# Side-chain replacements in a nanobody directed at a tetratricopeptide repeat protein

The target is a tetratricopeptide repeat protein, or possibly one domain of it, from an unclassified Janthinobacterium. The binding site consists of helical residues and a loop near the C-terminal end of the sequence shown.

Target sequence: MIPLATEKMSKMQEIGRQARAEIAAGNPDAAQALLEKAWQLIPLPRAQCHDSVSLARGALRLMAFSGKPSLALRWISELENLPVSDLDPGPDFLQGVTYYELCDLRRAYEHFQRSFTMSKGRCFVDEDPKYLAFYREHAAKGK

Starting nanobody sequence: QVQLQESGGGLVQPGGSLRLSCAASGTTIEINLMGWYRQAPGKERELVASIWDEENIWYAESVEGRFTISRDNVKNTLYLQMNSLKPEDTAMYYCRDYLTRSWGQGTQVTVSS

Predicted starting complex, target first:
């Protein structure tokens, strides 16, 4: 694993702050453009760079809750090609959120179920209760 | 209207035990994700245990092996059995229903010699 250079790390952190500010201002497309610039700072092959999973996961969360969840699909695609820990329920939870907000309820349930299994339900703690309500309804239907 | 009422707190010596109860009304705890939190003076509230069902229970590392979360579906009551208590366990303890985002008023646990 190769760490990112100090200058690139500082620039990535500044871009991250700007992207969060754009989301707060209601500008998800501008936030996405900023996150793409940060992504370009990570050297290829990205699977060997320590910060690639962290950035893609953070971008997924930011876009999933941005009001324009279709933008999250870009980061889901990147995470599929990265060494995400099998013990991390976060990416599956955020995919669940993304597909729920896109009204793809079958995929939403599948991802929430994987996240649930990894975390024994911890993944829903301190999140919007509508996702827990959705999961509970579909889990009960399977009985 | 959901109401959660904790009880069973008190003063105990290190190594002692307490059983906390959370009586619930307006919600059915058997089918809800439920949890126990604690808040020590000057600290943030932290999750100590959660239960979806008997096969899906999570514990914080600091309490694993010493605390047991459980429920009585007939009484609609959530429990936290606390064994081998330490001064670090001193806190106000709260139960929570995650579906409704409801909190109880808390019960104080004090562990001191």
């Amino acid at each position: 694993m190769i760490p990112l250079a100090t200058e690139k790390m500082s620039k990535m952190q500044e871009i991250g702050r700007q992207a969060r500010a754009e989301i707060a201002a209601g500008n998800p497309d501008a936030a996405q453009a900023l996150l793409e610039k940060a992504w370009q700072l990570i050297p290829l092959p990205r699977a060997q760079c320590h910060d690639s999973v962290s950035l893609a996961r953070g971008a997924l969360r930011l876009m999933a809750f941005s009001g324009k969840p279709s933008l999250a699909l870009r980061w889901i695609s990147e995470l599929e090609n990265l060494p995400v820990s099998d013990l991390d329920p976060g990416p599956d939870f955020l995919q669940g959120v993304t597909y729920y907000e896109l009204c793809d309820l079958r995929r939403a349930y599948e991802h929430f179920q994987r996240s649930f299994t990894m975390s024994k339900g911890r993944c829903f703690v301190d999140e919007d209760p509508k996702y827990l309500a959705f999961y509970r309804e579909h889990a009960a239907k399977g009985k | 209207q959901v109401q959660l009422q904790e009880s069973g707190g008190g003063l105990v010596q290190p190594g002692g035990s307490l059983r906390l109860s959370c009586a619930a009304s307006g919600t059915t705890i058997e089918i809800n994700l439920m949890g126990w939190y604690r808040q020590a003076p000057g600290k943030e509230r932290e999750l100590v245990a959660s239960i979806w069902d008997e096969e899906n229970i999570w514990y914080a590392e600091s309490v694993e092996g010493r605390f047991t979360i459980s429920r009585d579906n007939v009484k609609n009551t959530l429990y936290l059995q606390m064994n081998s208590l330490k001064p670090e366990d001193t806190a106000m303890y709260y139960c929570r229903d995650y579906l409704t985002r409801s909190w109880g008023q808390g019960t104080q646990v004090t562990v001191s010699s």

On the target, Phe116, Ser119, Arg122, Phe124, Pro129, Leu132, Ala133, Tyr135 and Arg136 lie in helices, while Lys120, Gly121, Val125 and Asp126 lie in loops. Numbering runs sequentially along each chain and follows no antibody scheme.

All structures and binding effects described here are computed predictions, not experimental findings. Each variant is built on, and compared with, the best design so far, called the template. Replacements always refer to the nanobody.

## N56W

Asn56, in CDR2, rests against the target's Phe116 and Lys120. In the N56W variant, predicted recognition of the target is far poorer. No reliable binding geometry emerges, although one possibility is that the indole is too bulky for a space that suits asparagine.

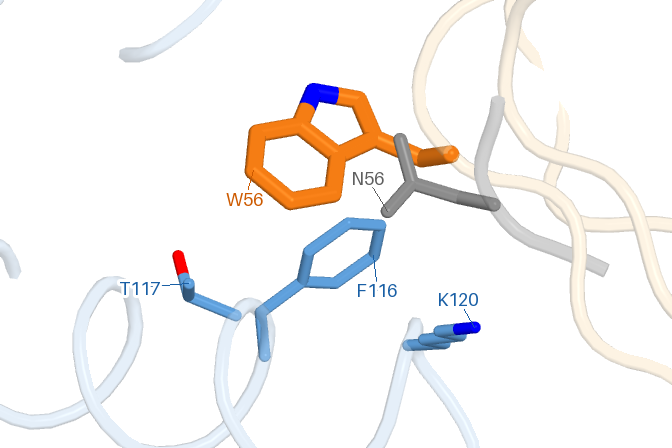
N56W is shown near target Phe116, Thr117 and Lys120, with the old side chain in gray, the new one in orange and target residues in blue. Each close-up shows one of several predicted models, with close polar atoms joined by dashes; the text counts only contacts that most of the models share.

## R96N+L99H

In CDR3, Arg96 forms a salt bridge with target Asp126, and Leu99 lies against target Leu132 and Ala133. The R96N+L99H variant is predicted to bind far less strongly than the template. The complex cannot be modelled with confidence. Asparagine cannot form the salt bridge and histidine is more polar than leucine, but their contributions cannot be separated.

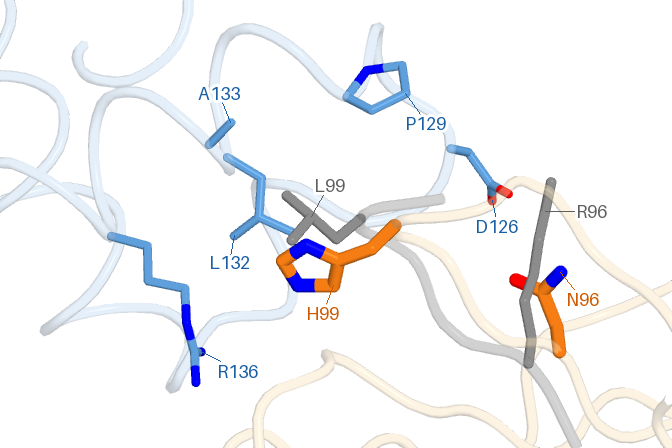
R96N+L99H is shown with target Asp126, Pro129, Leu132, Ala133 and Arg136.

## L99R+R101D

This pair replaces Leu99, on the target's Leu132 and Ala133, and the nearby CDR3 residue Arg101, which touches target Pro129. Together the replacements seem to hurt predicted binding, and the nanobody's placement becomes uncertain. Arg99 would bring a charge to a nonpolar patch, and Asp101 would lie near the target's acidic Glu127 and Asp128. Either could be responsible.

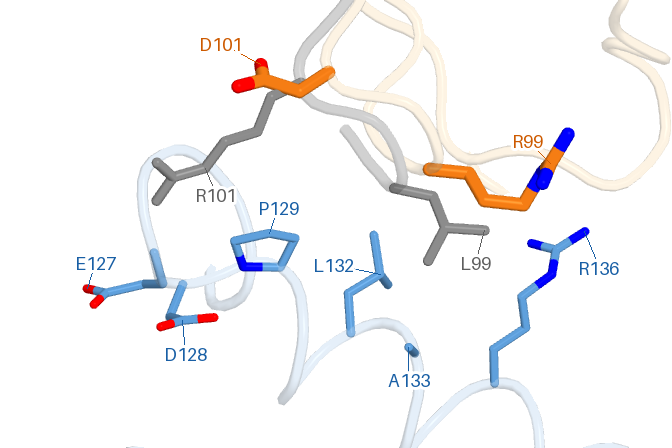
L99R+R101D is shown with target Glu127, Asp128, Pro129, Leu132, Ala133 and Arg136.

## W58Y

Trp58, in CDR2, packs against target Arg122. The sequence containing W58Y is expected to bind more loosely, and it yields no dependable model of the complex. Aromatic rings pair well with arginine through stacking and cation–π interactions, and the smaller ring of tyrosine may do this less effectively.

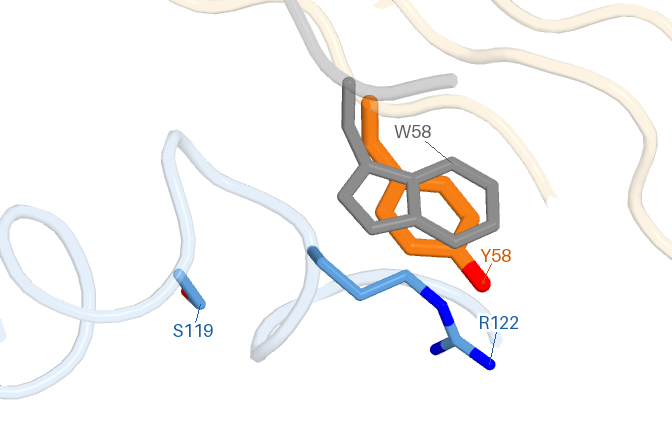
W58Y is shown with target Ser119 and Arg122.

## W58Q

The same tryptophan, lying on target Arg122, is here exchanged for glutamine. W58Q is a large predicted loss for binding. Its contacts cannot be assigned reliably, but a larger penalty than with tyrosine fits the idea that an aromatic face matters here.

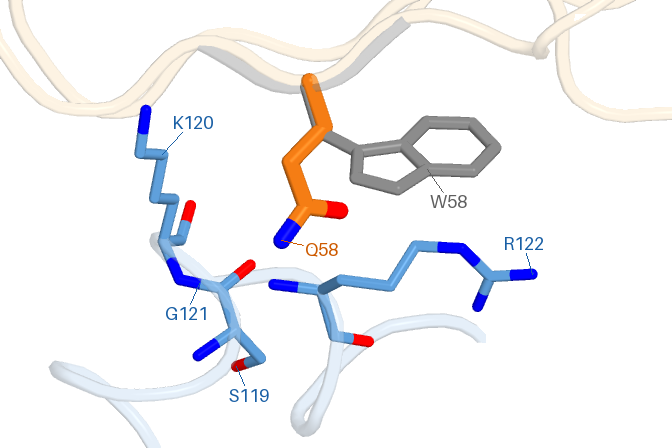
W58Q, laid onto the earlier design's pose, is shown with target Ser119, Lys120, Gly121 and Arg122.

## N56G

Glycine removes the Asn56 side chain that touches target Phe116 and Lys120. In this variant, modelled recognition is far poorer, and no trustworthy docked arrangement is found. Lost packing and a more flexible CDR2 are both plausible causes.

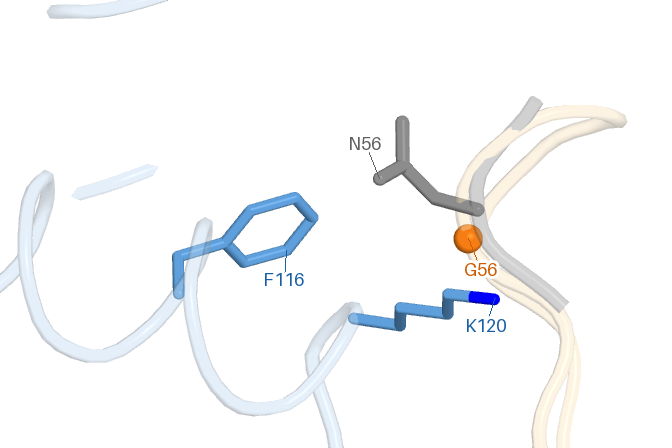
N56G is shown with target Phe116 and Lys120.

## L99Q

Leu99, in contact with target Leu132 and Ala133, is now replaced alone. The L99Q variant appears in the model to bind less strongly than the template. Its position on the target is unresolved. Since glutamine is similar in size to leucine, the result suggests that this patch prefers a nonpolar partner.

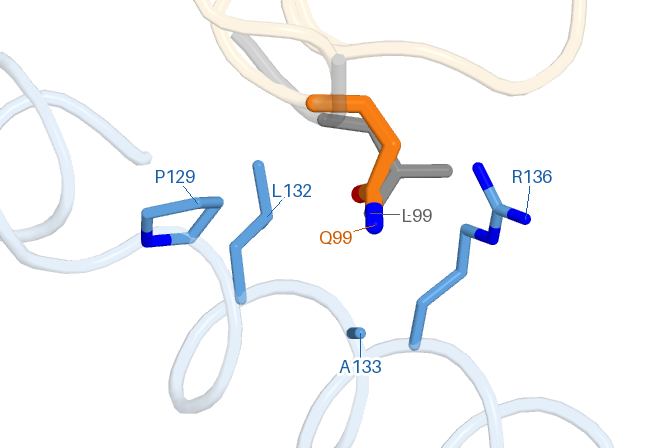
L99Q is shown with target Pro129, Leu132, Ala133 and Arg136.

## R101V

Valine takes the place of Arg101, which lies against target Pro129. The replacement seems not to matter for predicted binding. Val101 still touches Pro129, so this contact apparently needs neither a long side chain nor a positive charge. The starting design remains the template.

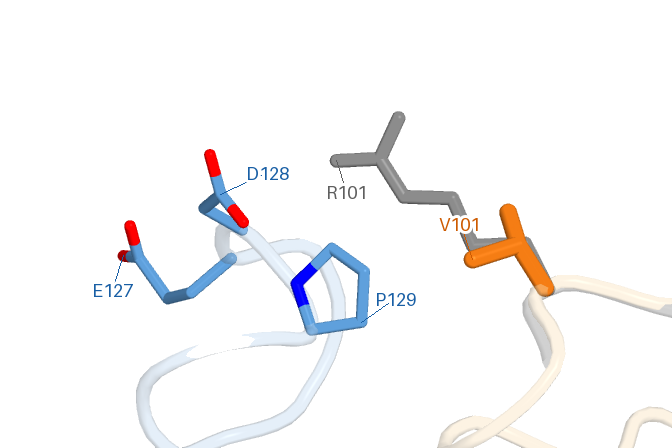
R101V is shown with target Glu127, Asp128 and Pro129.

## I31D

Ile31, in CDR1, makes a backbone hydrogen bond with target Arg136. The sequence containing I31D is predicted to bind more tightly. Asp31 keeps that bond and adds no new contact, so the contacts do not explain the gain. A negative charge near Arg136 may help, although no salt bridge is modelled. I31D is carried forward.

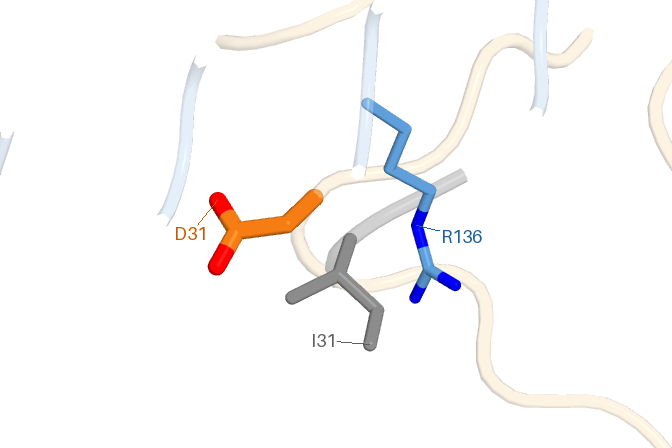
I31D is shown with target Arg136.

## L99D

In the new template, Leu99 touches target Arg136 as well as Leu132 and Ala133. L99D is a large loss for computed binding. Asp99 forms a salt bridge with Arg136, and framework Tyr37 gains packing against target Asp126, but the leucine's nonpolar contacts disappear. The ion pair probably cannot repay that loss and the cost of desolvating a carboxylate.

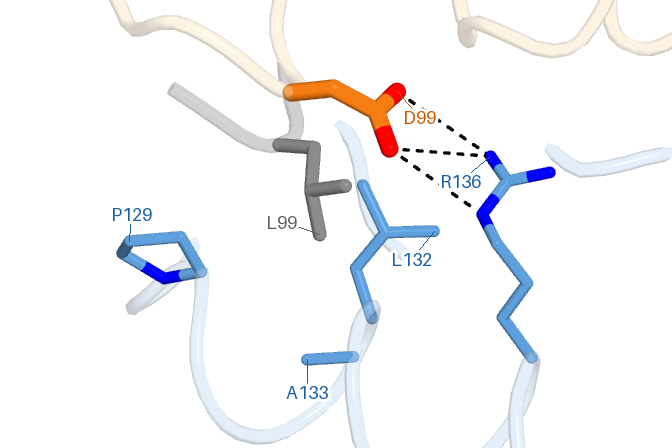
L99D is shown with target Pro129, Leu132, Ala133 and Arg136.

## N56I

Isoleucine is introduced where Asn56 meets target Phe116 and Lys120. Predicted recognition is far poorer in this variant, which has no well-defined bound position. With larger, smaller and branched nonpolar residues all faring badly, the shape or polarity of asparagine seems to be important.

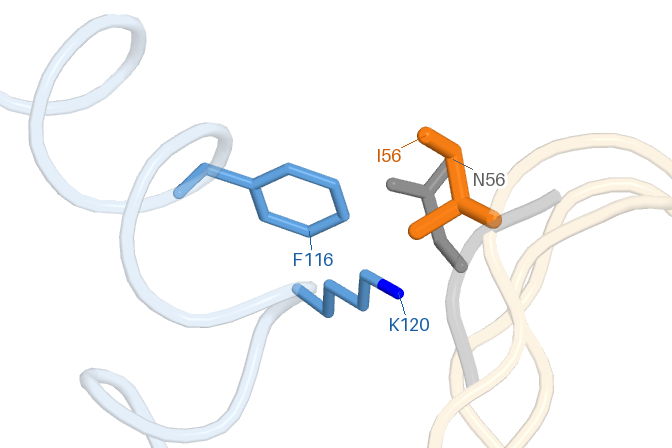
N56I is shown with target Phe116 and Lys120.

## D31P+R101Q

Asp31 has the backbone hydrogen bond with target Arg136, and Arg101 touches target Pro129. The D31P+R101Q variant is expected to bind more strongly than the template. Pro31 and Gln101 preserve both contacts, and the nanobody's Ile29 adds a backbone hydrogen bond with Arg136. Proline may hold CDR1 in a suitable shape, and a negative charge at position 31 is evidently dispensable. Neither replacement is tested alone, so the credit belongs to the pair, and both enter the template.

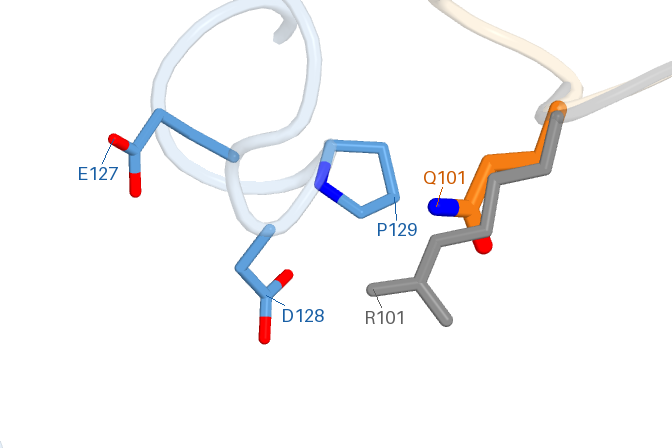
R101Q is shown with target Glu127, Asp128 and Pro129.

## L33I+L99T

In this template, Leu33 of CDR1 packs against target Phe124 and Leu132, and Leu99 against target Ala133. Replacing both seems to hurt modelled binding severely. Ile33 retains only Leu132, while Thr99 trades its packing for a hydrogen bond with Arg136.

Elsewhere, the nanobody's Trp52 gains contacts with target Gly121 and Phe124, and Tyr37 packs against Asp126, but Ile29 loses its bond with Arg136. Poorer nonpolar fit is a likely cause, though it cannot be assigned to either replacement alone.

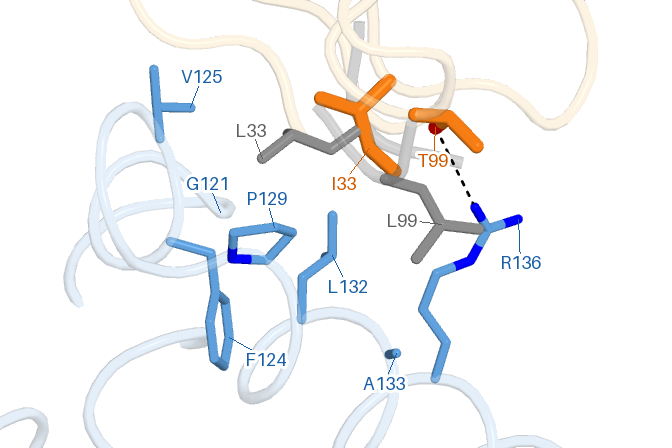
L33I+L99T is shown with target Gly121, Phe124, Val125, Pro129, Leu132, Ala133 and Arg136.

## W58E

An acidic side chain replaces the Trp58 ring that lies against target Arg122. The sequence containing W58E is predicted to bind much more loosely, with no credible geometry for the complex. Glutamate could in principle pair with arginine, but opposite charge appears to be no substitute for a broad aromatic surface.

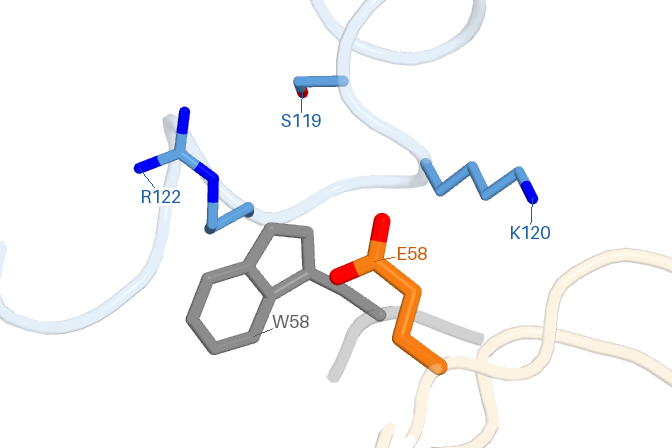
W58E is shown with target Ser119, Lys120 and Arg122.

## N56G

Glycine is tested in the current template, where Asn56 still contacts target Phe116 and Lys120. N56G is again a large predicted loss for binding. Here a structure can be interpreted: Gly56 only grazes Lys120 and no longer reaches Phe116, while the nanobody's Leu33 gains contact with target Gly121. This supports the inference that the asparagine supplies useful packing.

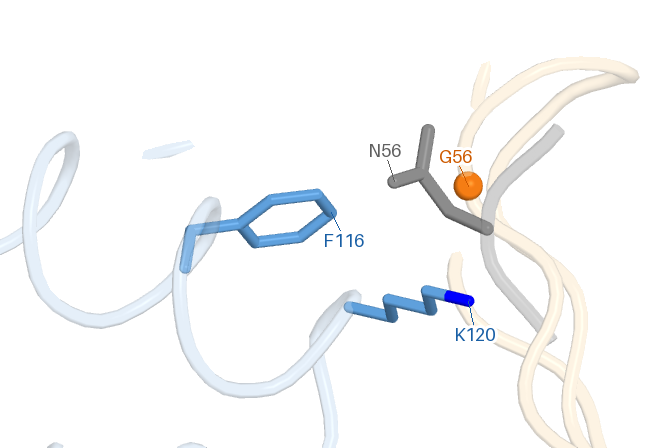
N56G is shown with target Phe116 and Lys120.

## Y98Q

Tyr98, in CDR3, rests on target Val125. In the Y98Q variant, predicted recognition is better. Gln98 keeps the contact, Leu33 now also reaches Val125, and Tyr37 packs against Asp126, although Trp52 loses contact with Leu132. The slimmer side chain may let its neighbours settle closer to the target's loop. Y98Q is carried forward.

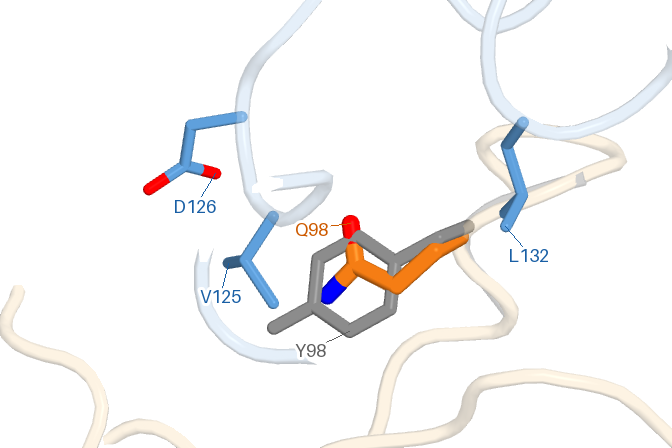
Y98Q is shown with target Val125, Asp126 and Leu132.

## S50F

Ser50, in CDR2, makes only marginal contact with target Val125. The S50F variant is predicted to bind less strongly than the template, even though Phe50 packs against Lys120, Gly121, Arg122 and Val125. Trp52 also regains Leu132, Leu99 reaches Arg136, and Gln98 hydrogen-bonds to the backbone of target Asp126.

Against these gains, the Ile29 bond with Arg136 is lost, as is the packing of framework residues Tyr37 on Asp126 and Leu47 on Val125. The ring may act as a wedge that shifts the nanobody away from better contacts. The replacement is not retained.

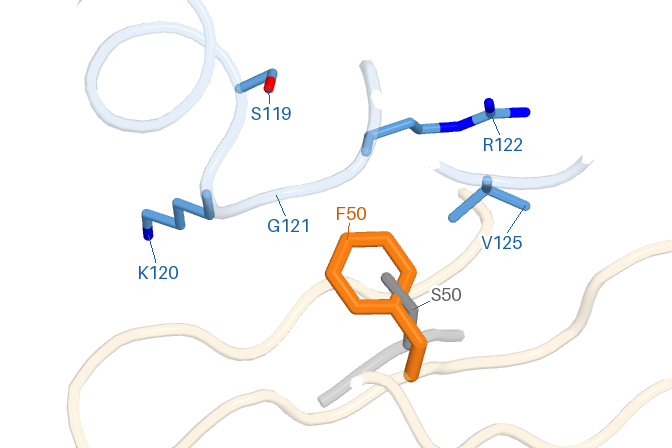
S50F is shown with target Ser119, Lys120, Gly121, Arg122 and Val125.

## The resulting design

The best design is the Y98Q variant, which differs from the start by I31P+Y98Q+R101Q. Its predicted binding is far better than that of the starting nanobody, and its interface is modelled with confidence.

Final nanobody sequence: QVQLQESGGGLVQPGGSLRLSCAASGTTIEPNLMGWYRQAPGKERELVASIWDEENIWYAESVEGRFTISRDNVKNTLYLQMNSLKPEDTAMYYCRDQLTQSWGQGTQVTVSS

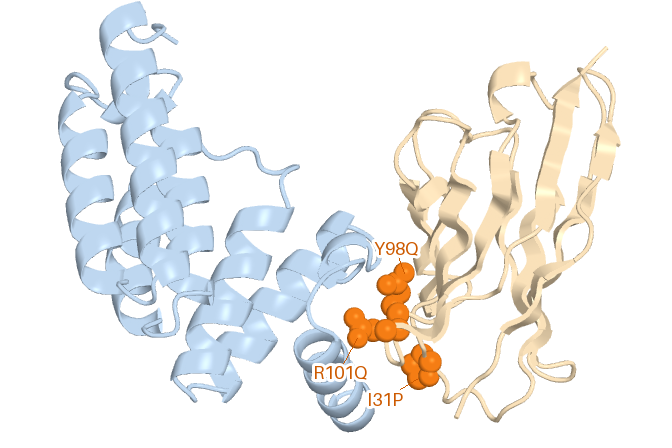
The whole final complex is shown with the target in pale blue, the nanobody in pale orange and the side chains that differ from the start as orange spheres.

## What the target wants from a binder

The predictions favor keeping tryptophan at nanobody position 58 against target Arg122, asparagine at 56 against Phe116 and Lys120, and leucine at 99 against Leu132 and Ala133. Every variant that alters one of these fares worse. Leu33, which covers target Phe124, Val125 and Leu132, and Arg96, which pairs with Asp126, also look worth keeping, although each is changed only alongside Leu99.

Three untested nanobody residues also carry the modelled interface. Trp52 lies against target Phe116, Tyr135 and Arg136, Leu47 against Arg122 and Val125, and Tyr37 hydrogen-bonds with Asp126.

There is more freedom at positions 31, 98 and 101. The predictions favor a CDR1 that makes backbone hydrogen bonds with target Arg136, with aspartate at 31 or with proline there accompanied by Gln101. They prefer glutamine to tyrosine at 98, and position 101 keeps its contact with Pro129 as arginine, valine or glutamine.

The changes to avoid, on these predictions, are polar or charged residues at 99, loss of the large ring at 58, substitution at 56 and a bulky ring at 50. A new salt bridge or a wider set of contacts does not ensure better predicted binding when it displaces packing that already fits.